Client: A phenylalanine on a loop, with hydrophobic and charged residues nearby, marks this site on a GrpB family protein from Bacillales. The binder is a 75-residue minibinder.

The target sequence is MEIILKKDYEKWEAQFVKEKDLLLKVVGKEIIEMHHIGSTAIKDIYAKPVIDIMVVVKNIMFMDRYNNAMRQLGYEPQGESGISGRRFYIKGADTRTYHVHIFQFDNYENIDRHLAFRDYLNANKAIAKEYENLKITLANKYSNNRSAYSNGKSPFIKRIEHQALKWYQKNQDG

The starting design is MPKITRGQFKRALIFVAQFLREYRANGGRLTDDTRIERPLFPIQIRVVAQYLQQKRNAGDDDADDDLELTRRLLR

A model of the two together, with the target as the first chain:
Amino acid sequence: MEIILKKDYEKWEAQFVKEKDLLLKVVGKEIIEMHHIGSTAIKDIYAKPVIDIMVVVKNIMFMDRYNNAMRQLGYEPQGESGISGRRFYIKGADTRTYHVHIFQFDNYENIDRHLAFRDYLNANKAIAKEYENLKITLANKYSNNRSAYSNGKSPFIKRIEHQALKWYQKNQDG
Amino acid sequence: MPKITRGQFKRALIFVAQFLREYRANGGRLTDDTRIERPLFPIQIRVVAQYLQQKRNAGDDDADDDLELTRRLLR
């Protein structure tokens, strides 16, 4: 149950690309876009080795038809799991965990929130370092308490999400 | 003009393009496998329709059929 942080962006990006190819073979008919998101999509910072994948689809209601196909890839369906309009899937254990977040193409609040967070931290190395330092501090303080670790990050994440969305919208013409 | 990001517009445009392709491939019919009952946030499809309207107003006659079919998504 120990919280372990690693720094291996290139390996995580390669894992994303391989998993993207597997997902395309199974659910590609439904897919508009796929993105590597979350902390492992941010360059040069420590993160838990959890590969978060966002899949943007034409019609979220059709994704329930794919639950058995997703299980054959090793994914366990989680339904919405607290976010209305999401389909959430979890695969793997230990240091090779994949989380798949699926949203309908026009669910812009959820899509933009994830993209803005990733892009903002990749464009702002000082803020990414601040986030990394916070994670290291929390992992040392709450080494065997995942809930306390997650709760400790939440205020920083919410503040940065707000800033990231403003930055993201400003960098989009019209 | 509605304010959407370039990314929001791109995703809506890709959706509309895929819908049009499937609709035509199915002989001008919606099937259960190609249908979307209702967009969650129709503003994004409206902006694609506005884009197609502007192309038609500028003399791009190829946009006429695409515009009409796109508007049916909003009904």

How do they meet?

Consultant: That phenylalanine, target F105, lies against binder F15 and I45. Binder R11 forms salt bridges with target E33 and D112 while resting on target I32, V56 and I111. All structures and effects on binding here are computed, not measured.

Client: What does I14L + D32K do to the binder?

Consultant: Predicted binding is about the same, so the starting design stays. In helix 1, leucine covers target I32 as isoleucine does. Binder position 32, in helix 2, only grazes target F62 with either charge.

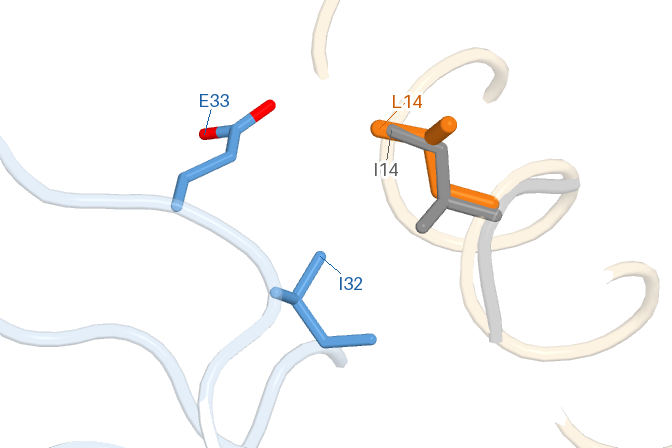
I14L beside target I32 and E33, with the old side chain gray, the new one orange and target residues blue. These views use one predicted model apiece and draw its polar contacts as dashes; the text counts only contacts that most of the models share.

Client: And L30P + I43Q?

Consultant: This candidate is predicted to bind far more tightly, and both substitutions carry forward. Neither loop position 30 nor helix 2 position 43 holds a target contact, before or after, but the pose shifts. Binder D33 and I36 reach target F62, and binder E37 pairs with target K58, while backbone hydrogen bonds to target N59 and D106 are lost. Proline may reshape the loop, though its effect cannot be separated from glutamine's.

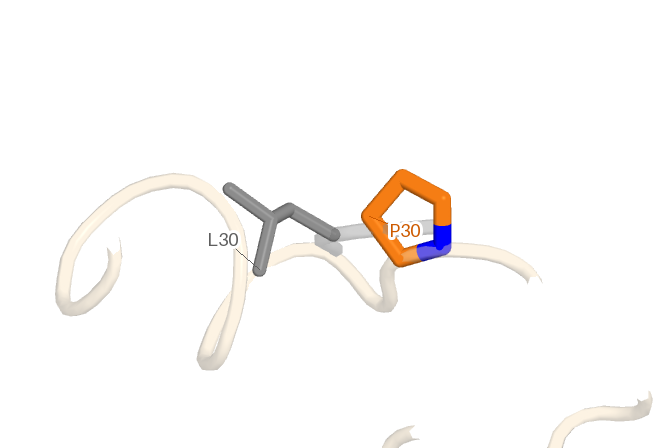
L30P, with no target residue near enough to draw.

Client: What about Q18M + E37L on top of that?

Consultant: It is predicted to bind more tightly and becomes the best design so far. In helix 1, methionine keeps glutamine's contact with target K58 and adds I31 and I32. In helix 2, leucine gives up the salt bridge to target K58 but lies against K58, N59 and F62. Broader nonpolar contact plausibly outweighs the lost charge pair.

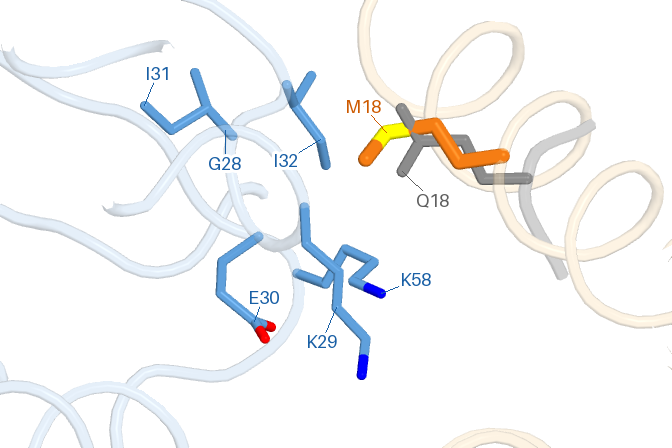
Q18M with target G28 through I32 and K58.

Client: How does R6H + R11K fare?

Consultant: It is predicted to bind far more weakly and is dropped. No reliable pose emerges. Beforehand, binder R6 rests on target Q172, and binder R11 bridges target E33 and D112. Lysine may fail to span both acids as arginine's broad guanidinium group can, but histidine could also contribute.

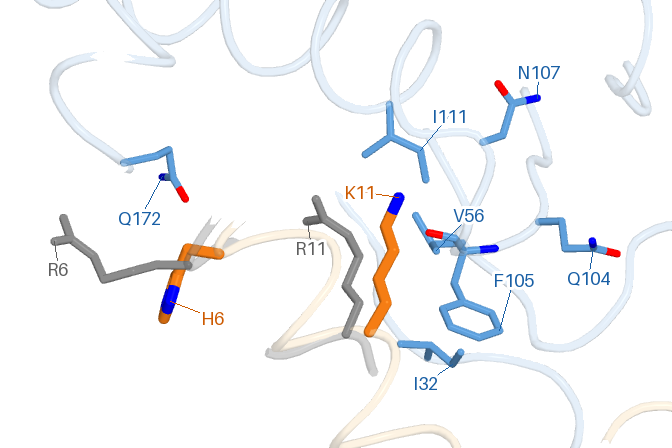
R6H + R11K overlaid on the earlier pose, near target I32, F105, I111 and Q172.

Client: What happens with M18R + Q43R?

Consultant: This pair is predicted to bind much more weakly, with no dependable placement, and is set aside. Binder Q43 has no stable contact to lose. Arginine at 18 would replace methionine's packing on target I31, I32 and K58 with a positive charge near that lysine, a possible source of repulsion.

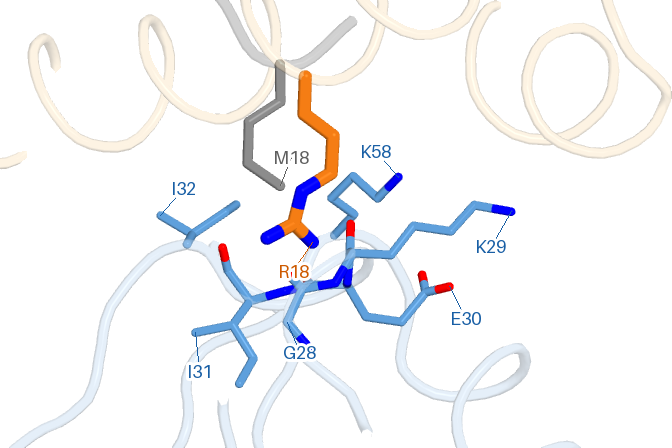
M18R overlaid on the earlier pose, with target I31, I32 and K58.

Client: And A12L + L40F?

Consultant: The candidate is predicted to bind more weakly, so neither stays. In helix 1, leucine turns alanine's glancing contact with target F105 into packing, while position 40 in helix 2 remains peripheral. However, binder R11 loses target F105 and binder F15 loses target I32, suggesting that added bulk displaces neighbors.

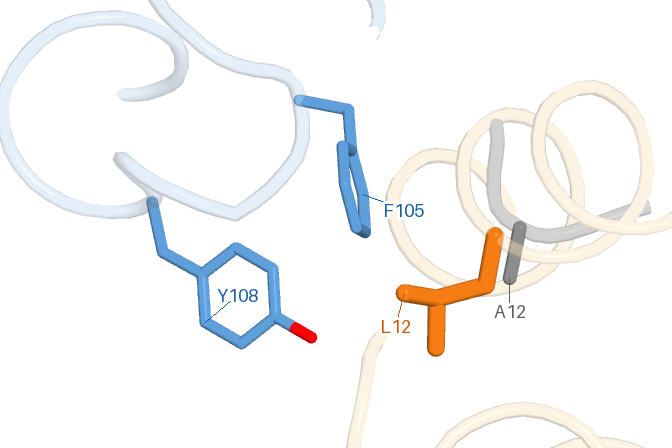
A12L beside target F105 and Y108.

Client: What comes of I4W + Q8K?

Consultant: It is predicted to bind far more weakly and is discarded. Lysine in helix 1 still rests on target Y108 but lacks glutamine's hydrogen bond to target D112, so an opposite charge does not guarantee a salt bridge. Tryptophan in the loop loses isoleucine's faint touch on target Y108.

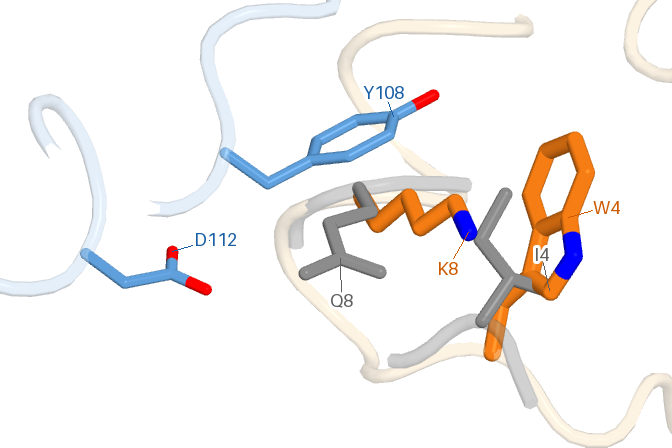
I4W + Q8K with target Y108 and D112.

Client: Where does R11E + Q44I lead?

Consultant: To a candidate predicted to bind far more weakly, which is not kept. It has no credible pose, so its new contacts are unknown. In the best design so far, binder R11 in helix 1 pairs with target E33 and D112, and glutamate would probably repel both. In helix 2, binder Q44 lies against target F105 and makes a hydrogen bond to target Y108 that isoleucine's side chain cannot form. Either substitution could contribute.

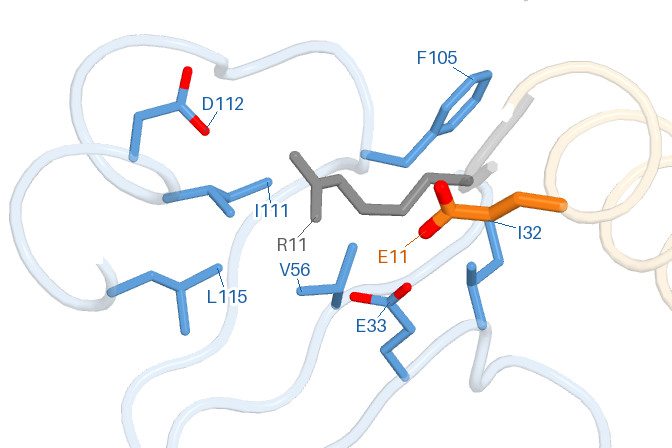
R11E overlaid on the earlier pose, with target I32, E33, F105 and D112.

Client: What about D66Y + L73M?

Consultant: With these, the design is predicted to bind more tightly, and both are kept. The positions lie in helix 3, without lasting target contacts in either form. Elsewhere, binder R11 gains target I111 and binder L40 gains target F105, while binder F15 and M18 leave target I32. The contacts do not clearly explain the gain.

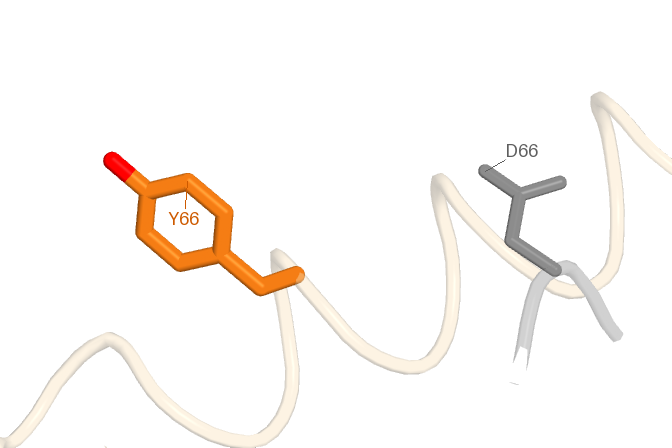
D66Y with the old binder laid onto the new pose and no target residue near enough to draw.

Client: How does K3P + V47R compare?

Consultant: Against the best design so far, it is predicted to bind far more weakly and is dropped. Binder K3 in the loop brushes target D173, and binder V47 in helix 2 brushes target Y108; neither replacement holds a contact. Binder R11 also loses target I111, and binder Q44 loses target F105, so the harm may be indirect.

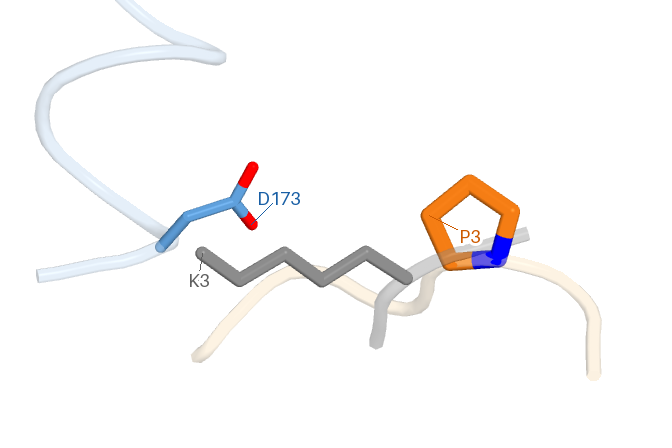
K3P near target D173.

Client: And M18L + Y51K?

Consultant: That pair is predicted to bind much more weakly and is not kept. Branched leucine loses methionine's packing on target K58 and only skims I31 and I32. In helix 2, lysine loses tyrosine's hydrogen bond to target D173 without forming a salt bridge. Either loss could matter.

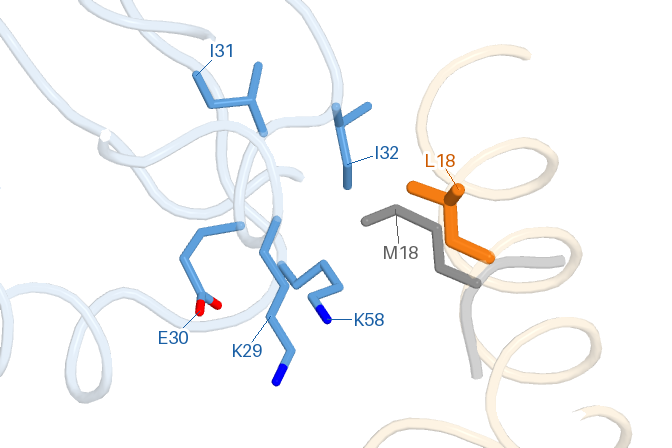
M18L with target K29 through I32 and K58.

Client: What does T5H + Q44Y give?

Consultant: A design predicted to bind more weakly, so it is set aside. Histidine extends the loop's contact from target Q172 to Y168 and Q169. Tyrosine in helix 2 keeps target F105 and adds a hydrogen bond to D106. Yet binder R11 loses target I111 and binder L40 loses target F105, contacts that may be worth more.

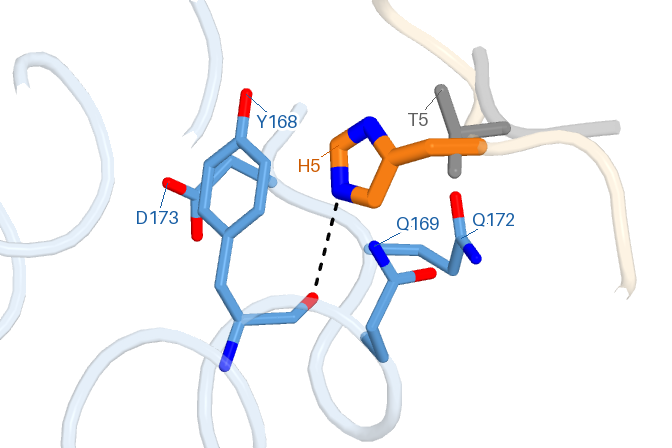
T5H with target Y168, Q169, Q172 and D173.

Client: What about E22A + L40F?

Consultant: It is predicted to bind far more weakly and is discarded. Binder L40 now sits against target F105, whereas phenylalanine only grazes that area, perhaps because its rigid ring fits poorly. Alanine in helix 1 also removes a negative charge lightly touching target K58.

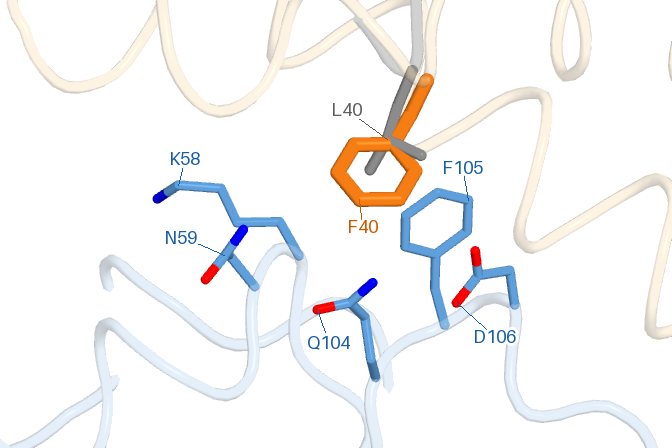
L40F with target K58, N59, Q104, F105 and D106.

Client: And I4N + R11D?

Consultant: This candidate is predicted to bind far more weakly, lacks a trustworthy pose and is dropped. Binder I4 has no persistent contact at this stage. Aspartate at 11 would put a short acid where arginine pairs with target E33 and D112, probably turning attraction into repulsion.

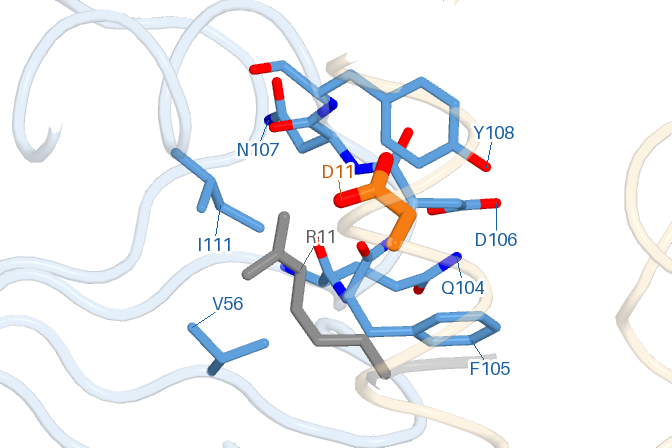
R11D overlaid on the earlier pose, near target V56, F105, Y108 and I111.

Client: How does M18Q + N57D do?

Consultant: Predicted binding is essentially unchanged, and the best design so far stands. Glutamine retains the packing on target K58 and adds hydrogen bonds to it and to the target I31 backbone, so a flexible, neutral polar residue seems acceptable. Binder position 57 in helix 2 stays off the interface.

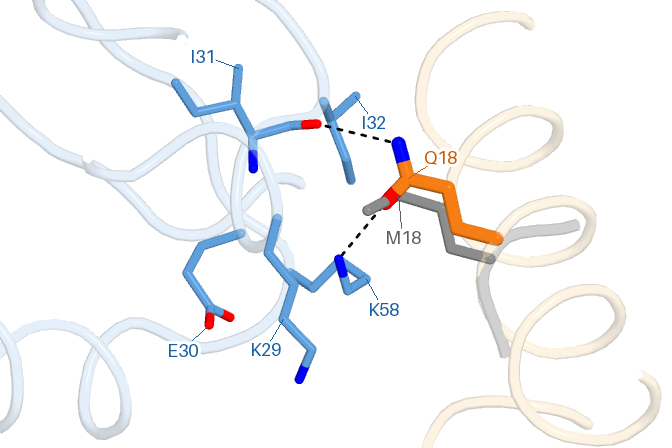
M18Q with target K29 through I32 and K58.

Client: What happens with A12K + Q44Y?

Consultant: It is predicted to bind much more weakly, so neither is kept. Lysine reaches beyond alanine to pack against target F105 and Y108, and tyrosine adds a hydrogen bond to target D106. As in the other Q44Y candidate, binder R11 and L40 lose target I111 and F105 respectively, which suggests crowding.

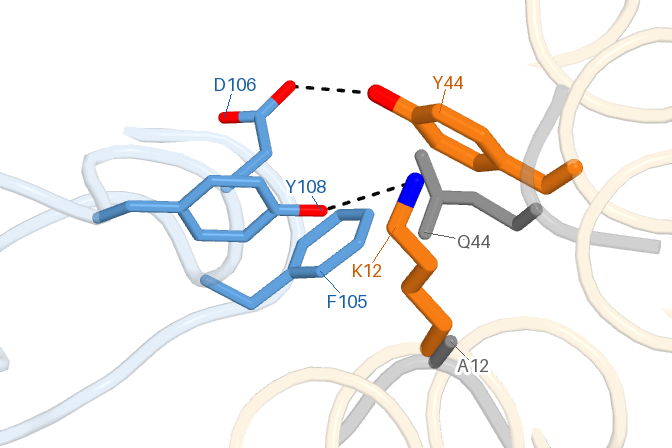
A12K + Q44Y with target F105, D106 and Y108.

Client: And I45L + A49V?

Consultant: It is predicted to bind about as tightly, and is not adopted. Neither helix 2 position engages the target in this pose, before or after, which fits conservative hydrophobic swaps having little effect.

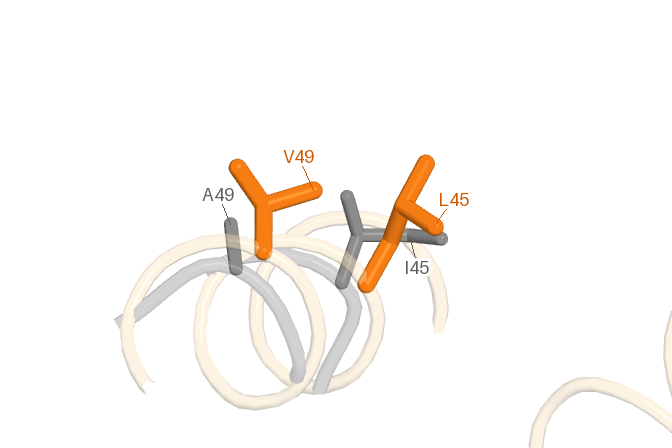
I45L + A49V, with no target residue near enough to draw.

Client: What about D33V + Y51R?

Consultant: The pair is predicted to bind far more weakly and is dropped. Valine still rests on target F62 and removes a like charge near target E30, but forfeits salt bridges to target K29 and R65. Arginine trades tyrosine's hydrogen bond to target D173 for a salt bridge. The lost bridges are a plausible cause, though losing tyrosine may also count.

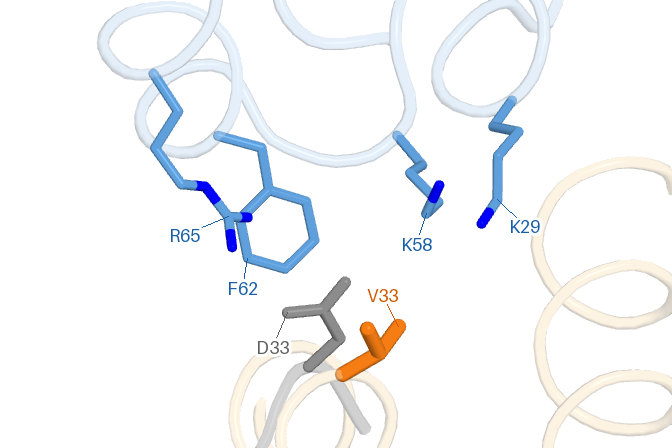
D33V with target K29, K58, F62 and R65.

Client: Which design is best overall?

Consultant: The one carrying L30P + I43Q + Q18M + E37L + D66Y + L73M, predicted to bind far more tightly than the start.

Its sequence is MPKITRGQFKRALIFVAMFLREYRANGGRPTDDTRILRPLFPQQIRVVAQYLQQKRNAGDDDADDYLELTRRMLR

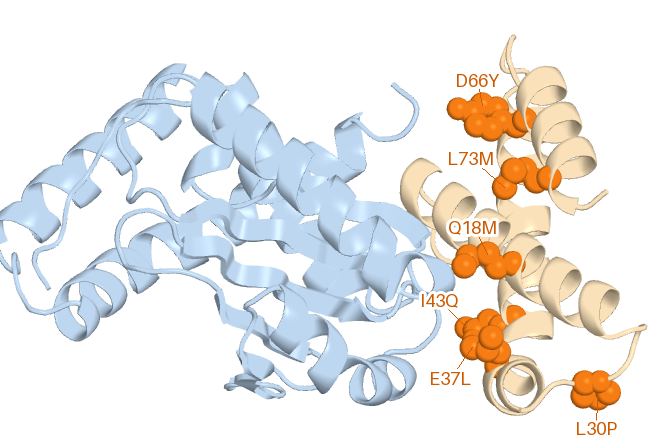
The final complex, target pale blue and binder pale orange, with substituted side chains as orange spheres.

Client: What does this target want from a binder?

Consultant: The predictions favor arginine at binder position 11, between target E33 and D112, and aspartate at binder 33, facing target K29 and R65. They favor hydrophobic binder residues around these: F15 and L40 on target F105, I36 and L37 on target F62, and isoleucine or leucine at 14 on target I32. Methionine or glutamine suits binder 18 beside target K58, and tyrosine suits 51 opposite target D173.

They argue against replacing binder R11, placing positive charge at 18 or 51, or adding bulk at 12, 40 and 44, where new contacts can cost existing ones. Because the substitutions come in pairs, each single-position preference remains an inference.